Client: My target is the putative nitrogen fixation protein NifT, from bacteria: MKVTVRETPKGINIYVPKKDIEAHVIKIEQAGAWGGVFELDNGWVLEFPALEEVPKLPATFEVKVLSK

My starting design is an 83-residue minibinder: SKERLRRIFRRRNREYHNQFEDTGDIAQYVSNVKALARLFSPELEERIQEAFDEAKREAKPEDVAYVFAVEAVDAFEEWLAQQ

The predicted pose of the binder on its target:
Amino acid sequence: MKVTVRETPKGINIYVPKKDIEAHVIKIEQAGAWGGVFELDNGWVLEFPALEEVPKLPATFEVKVLSK
Amino acid sequence: SKERLRRIFRRRNREYHNQFEDTGDIAQYVSNVKALARLFSPELEERIQEAFDEAKREAKPEDVAYVFAVEAVDAFEEWLAQQ
Repeated sequence: MKVTVRETPKGINIYVPKKDIEAHVIKIEQAGAWGGVFELDNGWVLEFPALEEVPKLPATFEVKVLSK
Repeated sequence: SKERLRRIFRRRNREYHNQFEDTGDIAQYVSNVKALARLFSPELEERIQEAFDEAKREAKPEDVAYVFAVEAVDAFEEWLAQQ
């Protein structure tokens, strides 16, 4: 599933263009320098690729839906 | 009502993005969203163009369409709030 990630004044924003769903990250179980398991305020849990350096945002990622 | 306008715009915009995912044609995607926006207002069309121009500045080429997707929704919601 492709998602767009942006930094916003309210925190990290996640948008799913295919579903027109927007949510904010509330918890990160980080793997590496960036990425890992992100919990969203809509109850979704997404697995992001673990990266060796912090990516430039905004950017698009292929993620796995672990829950919801 | 604003809610009806929101449903029309966001449903069609999602359809155009899904077509882009099949074709890879960003120019057609942006053109479709602008044409949709113009049905609401010439001002909204201008804001959609600005959203695309900003996406091109902020994002890597391969991410532009996905960044445009969310920035176009933001532009619409900001415009709608002023109606």

How does it sit?

Consultant: All structures and binding outcomes here are computed, not measured. Binder helix 1 lies along target residues Pro17 to Asp20, with its Arg10 forming a salt bridge to that aspartate. Helix 4 crosses the target's strands, and helix 3 reaches target Pro58. This design is our first baseline, the best so far, on which each trial is built.

Client: What do Arg14→Pro and Val67→Gly do to the binder?

Consultant: Arg14 rests against target Lys18, Lys19 and Asp20, and Val67 against target Pro58. Predicted affinity falls sharply, and no reliable pose emerges. Proline and glycine both tend to destabilize helices, so the substitutions may cost structure as well as contacts.

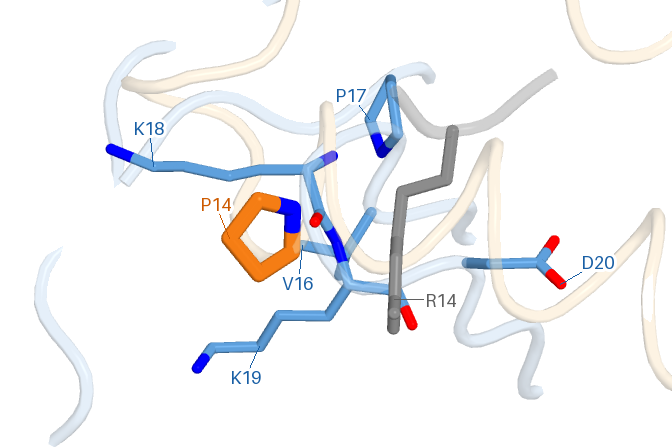
Arg14→Pro overlaid on the earlier pose near target Lys18, Lys19 and Asp20, with the old side chain gray, the new one orange and target residues blue. In every panel, a dashed line is a polar contact in that particular model; the text counts only contacts that most of the models share.

Client: What about Asp63→Ile with Asp74→Asn?

Consultant: Asp63 touches target Ala59 and Thr60, hydrogen-bonding to the latter's backbone, while Asp74 forms a salt bridge with target Arg6. The modelled interaction gets much weaker, leaving the binder's placement uncertain. Losing two polar anchors together is a plausible cause.

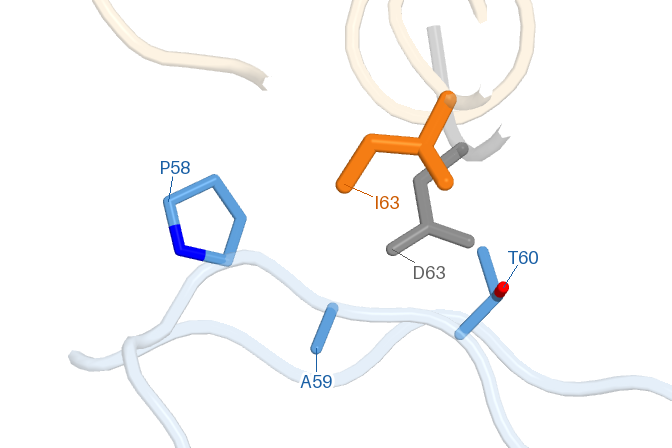
Asp63→Ile beside target Pro58, Ala59 and Thr60.

Client: And Asn18→Tyr, Tyr66→Gln and Ala69→Met?

Consultant: Asn18 meets target Lys18, and Ala69 meets target Pro17. Tyr66 lies against target Lys2 and Thr60, with hydrogen bonds to Lys2 and, through its backbone, target Thr4. There is a large fall in predicted affinity, with no dependable pose. Bulkier side chains might crowd the target loop, but the three effects can't be separated.

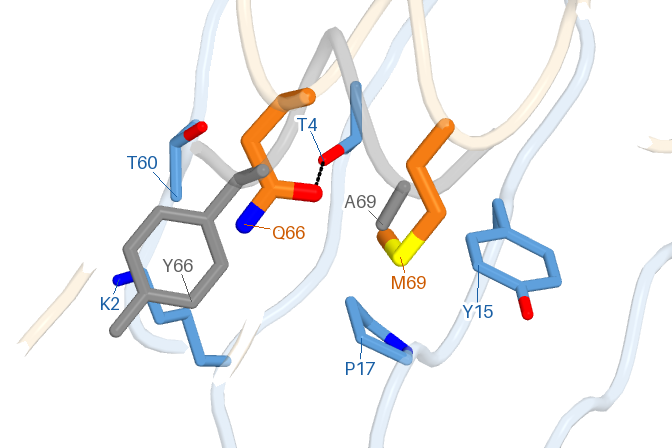
Tyr66→Gln and Ala69→Met near target Lys2, Pro17 and Thr60.

Client: How do Glu46→Arg and Val70→Phe fare?

Consultant: Glu46 has no lasting target contact, and Val70 sits on target Arg6 and Tyr15. The modelled interaction gets weaker. The new ring also reaches target Thr4, Asn13, Ile14 and Glu22, and binder Val73 gains target Tyr15, while binder Asn18 leaves target Lys18. These mostly broader contacts don't explain the decline.

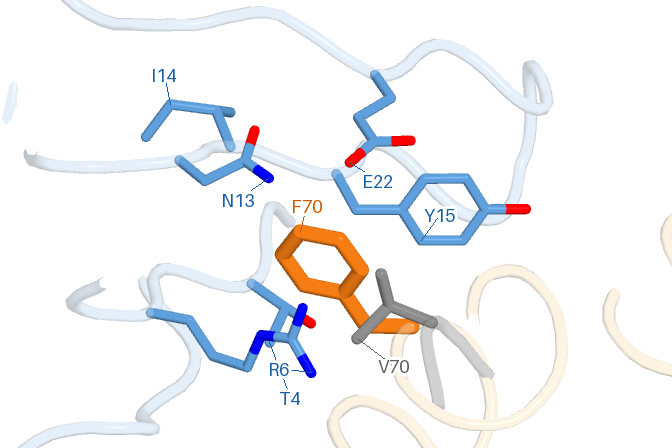
Val70→Phe among target Arg6, Asn13, Tyr15 and Glu22.

Client: What happens with Glu58→Lys and Asp74→Ser?

Consultant: Glu58 leans on target Pro58, and Asp74 pairs with target Arg6. Predicted affinity falls. Lys58 keeps the proline contact, while Ser74 offers the arginine a hydrogen bond in place of a salt bridge. The lost charge pairing may be responsible, though the reversal at binder position 58 could contribute.

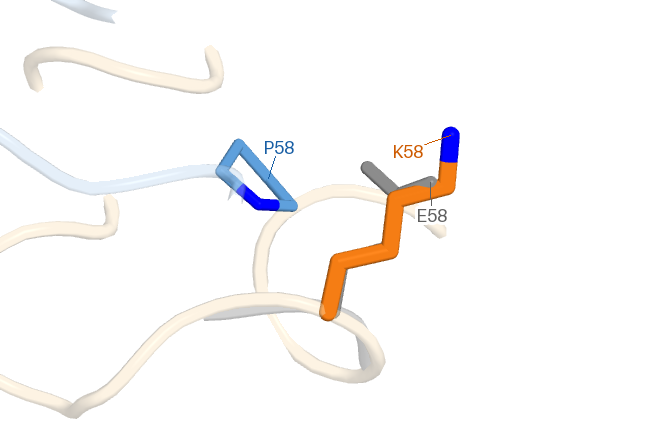
Glu58→Lys next to target Pro58.

Client: And Arg14→Lys with Glu58→Asn?

Consultant: Arg14 spans target Lys18 to Asp20, and Glu58 touches target Pro58. The modelled interaction becomes far weaker, without a trustworthy pose. Lysine preserves the charge, so arginine's reach and flat tip may matter, unless the cost comes from Asn58.

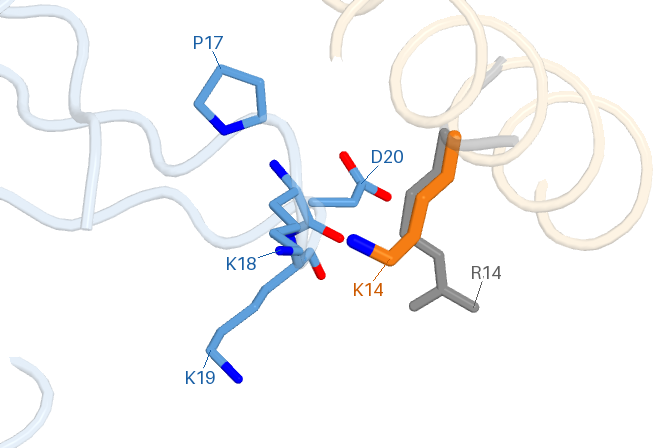
Arg14→Lys overlaid on the earlier pose, by target Pro17 to Asp20.

Client: What comes of Arg14→Glu and Glu21→Tyr?

Consultant: Arg14 covers that same stretch, whereas Glu21 only grazes target Lys18. Predicted affinity drops steeply, and the binder finds no clear placement. A glutamate near target Asp20 could be repelled, although the lysine trial suggests that charge may not be the whole story.

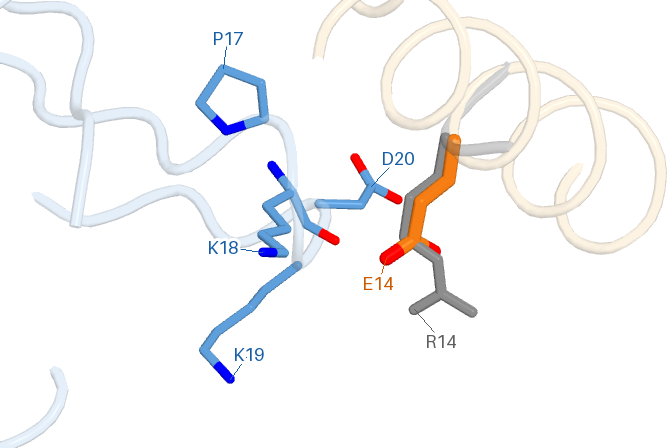
Arg14→Glu superimposed on the earlier pose, near target Lys18, Lys19 and Asp20.

Client: How about Asn18→Ser, Glu21→Asp and Val70→Glu?

Consultant: Asn18 contacts target Lys18, Glu21 brushes it, and Val70 rests on target Arg6 and Tyr15. The result is a much weaker modelled interaction with unresolved geometry. One possible cost is partly burying a negative charge near target Glu22.

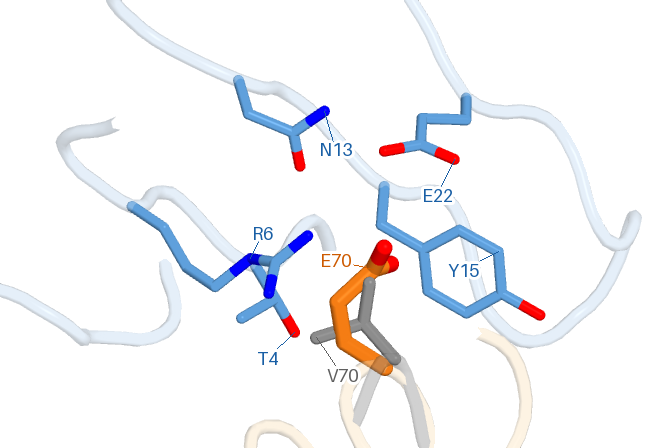
Val70→Glu overlaid on the earlier pose, among target Arg6, Tyr15 and Glu22.

Client: What about His17→Phe and Val70→Trp?

Consultant: His17 lies against target Pro17, and Val70 against target Arg6 and Tyr15. Predicted affinity rises sharply, and both substitutions enter the baseline. Phe17 covers target Pro17 and Lys18. Trp70 spreads over target Thr4, Val5, Arg6, Asn13, Ile14, Tyr15 and Glu22, hydrogen-bonding to the last, while binder Tyr66 loses its backbone bond to target Thr4. Tryptophan probably suits these strands by combining a broad ring with a hydrogen-bond donor, which phenylalanine lacks. Still, Phe17 may share the credit.

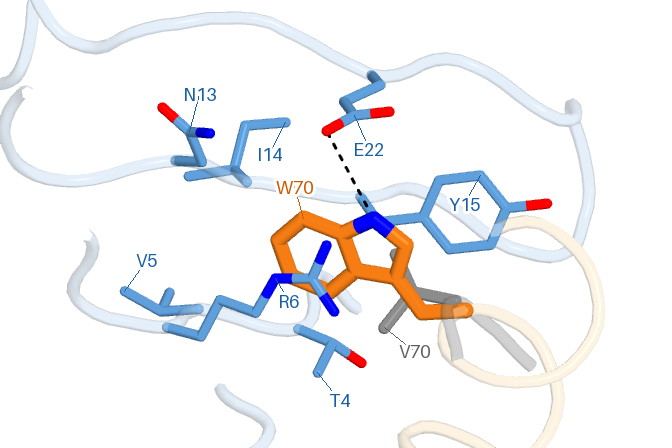
Val70→Trp against target Thr4 to Arg6, Asn13 to Tyr15, and Glu22.

Client: From that baseline, what do Glu58→Val and Asp63→Thr do?

Consultant: Glu58 touches target Pro58. Asp63 contacts target Ala59 and Thr60 and bonds to the latter's backbone. The modelled interaction weakens greatly. Val58 retains the proline contact, but Thr63 hardly reaches target Thr60, which points to the lost aspartate anchor as the likelier cause.

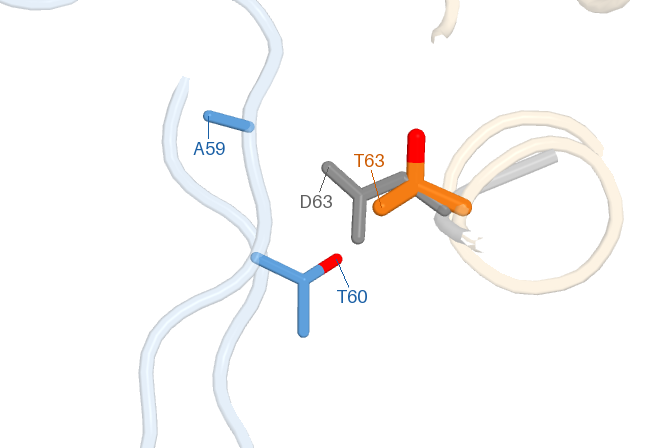
Asp63→Thr beside target Ala59 and Thr60.

Client: And Arg12→Ala with Trp70→Leu?

Consultant: Arg12 makes no consistent target contact, while Trp70 spans the strands and bonds to target Glu22. Predicted affinity falls. Leu70 reaches only target Arg6 and Tyr15. Binder Asp63 gains a hydrogen bond to target Thr60 and binder Tyr66 recovers its bond to target Thr4, apparently too little to replace the indole ring.

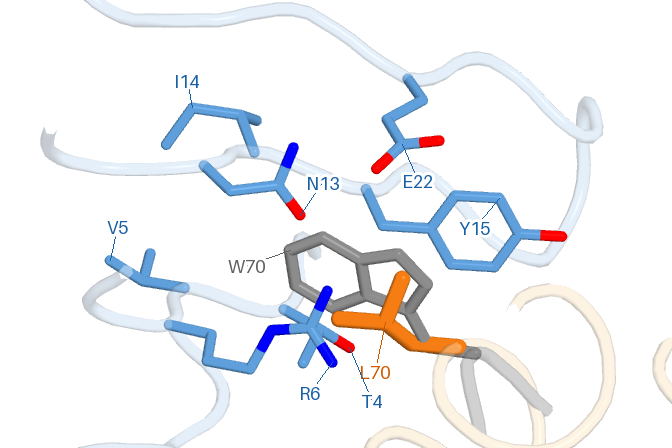
Trp70→Leu among target Arg6, Asn13, Tyr15 and Glu22.

Client: What follows from Phe17→Trp and Ala69→Glu?

Consultant: Both original residues touch target Pro17, and Phe17 also meets target Lys18. The modelled interaction is far weaker, and no convincing pose appears. The space around the proline may not accept a larger ring together with a charged group.

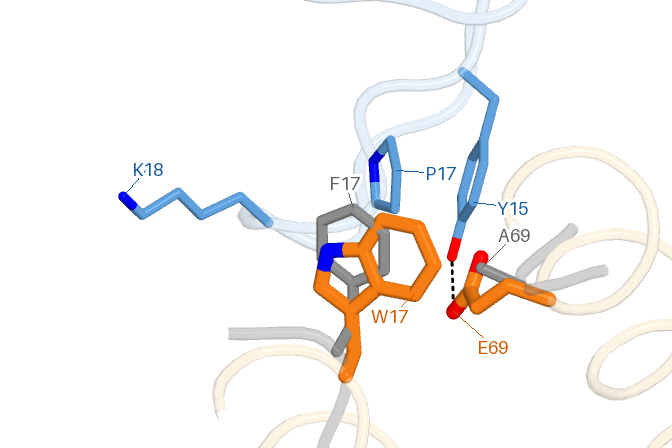
Ala69→Glu and Phe17→Trp around target Tyr15, Pro17 and Lys18.

Client: How do Asp22→Glu, Leu36→Val and Tyr66→Pro fare?

Consultant: Of these, only Tyr66 steadily touches the target, at Lys2 and Thr60. Predicted affinity is essentially unchanged, so the baseline stays. Pro66 skims target Thr4, Tyr15, Pro17 and Thr60. New hydrogen bonds join binder Asn18 to the backbone of target Lys18 and binder Asp63 to target Thr60, perhaps offsetting the lost tyrosine packing.

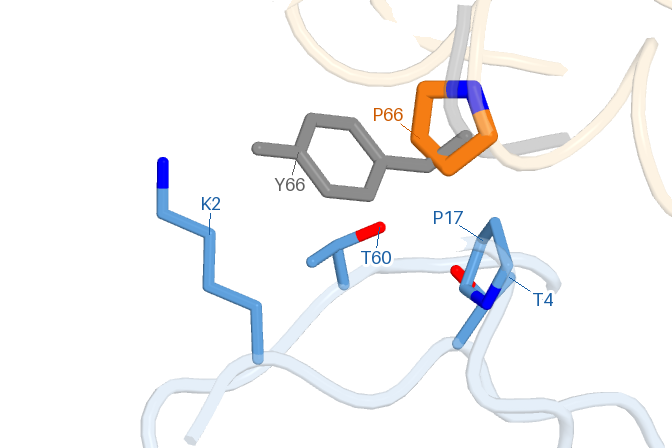
Tyr66→Pro near target Lys2, Thr4, Pro17 and Thr60.

Client: What about Glu58→Thr and Trp70→Gln?

Consultant: Glu58 rests on target Pro58, and Trp70 covers the strand surface. Predicted affinity falls a long way. Thr58 keeps its contact, and Gln70 touches target Arg6 and Tyr15 and hydrogen-bonds to target Asn13. Binder Asp63 gains a bond to target Thr60, and binder Asp74 is no longer close to target Glu22. These polar adjustments seem unable to make up for the broad ring.

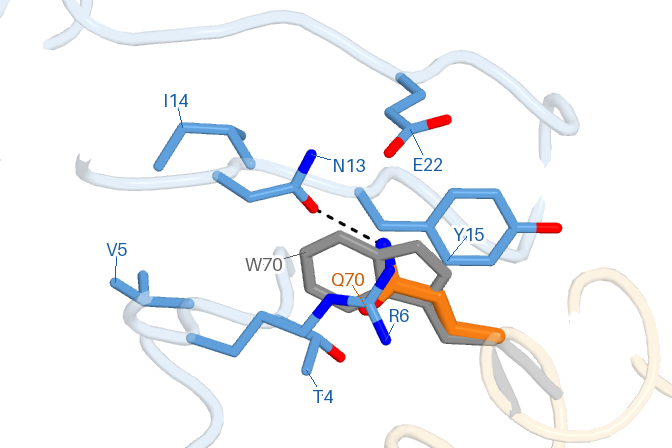
Trp70→Gln by target Arg6, Asn13, Tyr15 and Glu22.

Client: And Asn18→Arg with Trp70→Phe?

Consultant: Asn18 contacts target Lys18, while Trp70 lies across the strands, bonded to target Glu22. The modelled interaction gets much weaker. Arg18 bonds to the backbone of target Lys18, binder Val73 gains target Tyr15, and binder Asp63 loses target Ala59. Phe70 keeps most of tryptophan's neighbours but lacks target Val5 and the hydrogen bond, which may explain part of the loss.

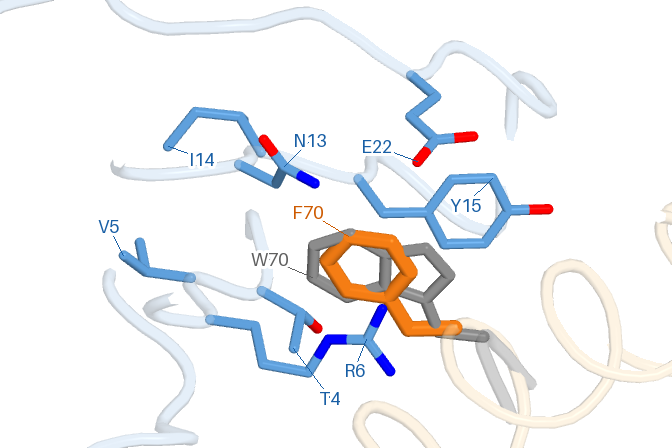
Trp70→Phe among target Val5, Arg6, Tyr15 and Glu22.

Client: What happens with Arg4→Glu, Val67→Ile and Trp70→Phe?

Consultant: Arg4 has no stable target partner, Val67 touches target Pro58, and Trp70 holds its strand site. There is a steep fall in predicted affinity. Ile67 adds target Ala59, and binder Tyr66 regains its bond to target Thr4. However, binder Asp63 loses target Ala59 and its bond to the Thr60 backbone, and binder Asn18 leaves target Lys18. Phe70 again cannot bond to target Glu22, a plausible common cause.

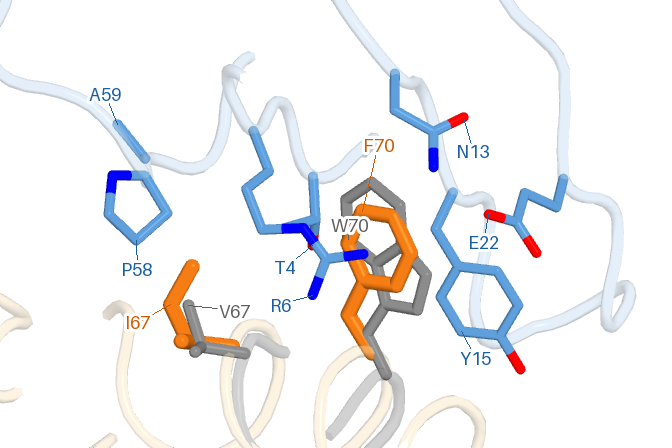
Trp70→Phe and Val67→Ile with target Arg6, Tyr15, Glu22, Pro58 and Ala59.

Client: How about Glu21→Arg, Tyr66→Phe and Val73→Leu?

Consultant: Glu21 grazes target Lys18, Tyr66 lies on target Lys2 and Thr60, and Val73 brushes target Tyr15 and Asp20. The modelled interaction weakens severely, and the pose is uncertain. Since an earlier trial tolerates losing the tyrosine, repulsion between Arg21 and target Lys18 or crowding by Leu73 seems more likely.

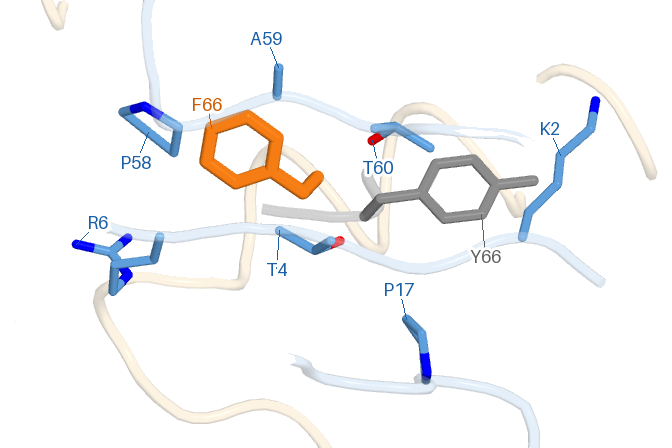
Tyr66→Phe near target Lys2, Thr4 and Thr60.

Client: And Glu50→Gly, Tyr66→Pro and Glu77→Arg?

Consultant: Neither glutamate steadily contacts the target, while Tyr66 meets target Lys2 and Thr60. Predicted affinity rises, and all three substitutions join the baseline. Binder Arg77 and Arg10 both form salt bridges with target Glu22. Pro66 again makes only glancing contacts, and the extra hydrogen bonds from binder Asn18 and Asp63 return. Binder Asn18, Ala69 and Trp70 lose packing against target Lys18, Pro17 and Glu22 respectively. Because the other Pro66 trial is neutral, the salt bridges are the likeliest benefit, though Arg77 is never tested alone.

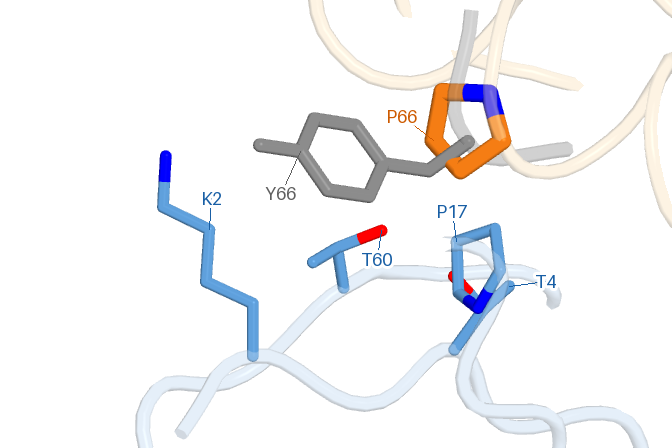
Tyr66→Pro beside target Lys2, Thr4, Pro17 and Thr60.

Client: What do Phe17→Trp, Glu71→Trp and Arg77→His do?

Consultant: Phe17 covers target Pro17 and Lys18, Glu71 just reaches target Arg6, and Arg77 pairs with target Glu22. The modelled interaction gets weaker. Trp17 keeps the same partners, Trp71 rests on target Arg6 and Pro58, and binder Ala69 and Trp70 recover their packing. Binder Arg10 trades packing on target Asp20 for a bond to its backbone, and binder Arg14 leaves target Lys18. His77 has no steady contact, and both salt bridges to target Glu22 vanish, probably outweighing the gains.

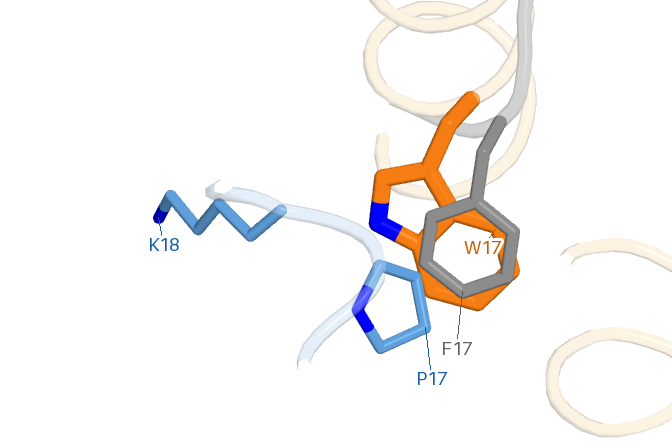
Phe17→Trp against target Pro17 and Lys18.

Client: Which design is best overall?

Consultant: The one carrying His17→Phe, Glu50→Gly, Tyr66→Pro, Val70→Trp and Glu77→Arg. Its predicted affinity is far above the start's, and its interface is confidently modelled.

Its sequence is: SKERLRRIFRRRNREYFNQFEDTGDIAQYVSNVKALARLFSPELEERIQGAFDEAKREAKPEDVAPVFAWEAVDAFREWLAQQ

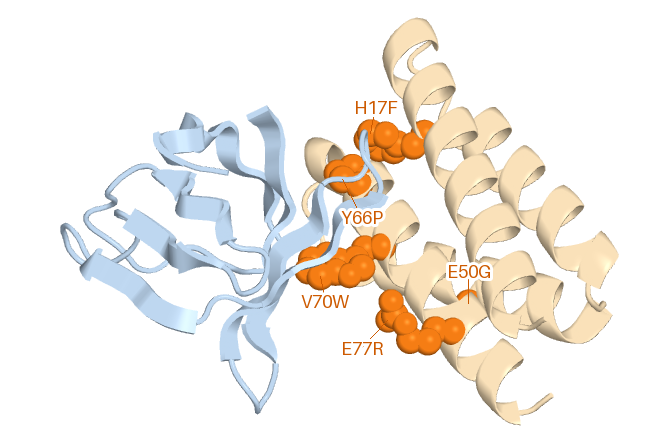
The whole final complex, with the target pale blue, the binder pale orange and side chains that differ from the start as orange spheres.

Client: So what does this target want from a binder?

Consultant: The predictions favor tryptophan at binder position 70, covering the strands and donating a hydrogen bond to target Glu22. Around it they favor complementary charges: binder Arg77 and Arg10 for target Glu22, Arg10 also for target Asp20, Asp74 for target Arg6, and Glu21, which forms a salt bridge in the final design, for target Lys18. Binder Arg14, Phe17 and Asn18 hold the target loop with a long cationic side chain, an aromatic ring and a hydrogen bond. Binder Asp63 anchors target Thr60, while Glu58 and Val67 rest on target Pro58. Position 66 can do without its ring.

They disfavor replacing the binder's Trp70, Arg14, Asp63 or Asp74, or enlarging its Ala69. Every trial combines substitutions, so these preferences remain inferences, but additional contact alone is no guarantee of higher predicted affinity.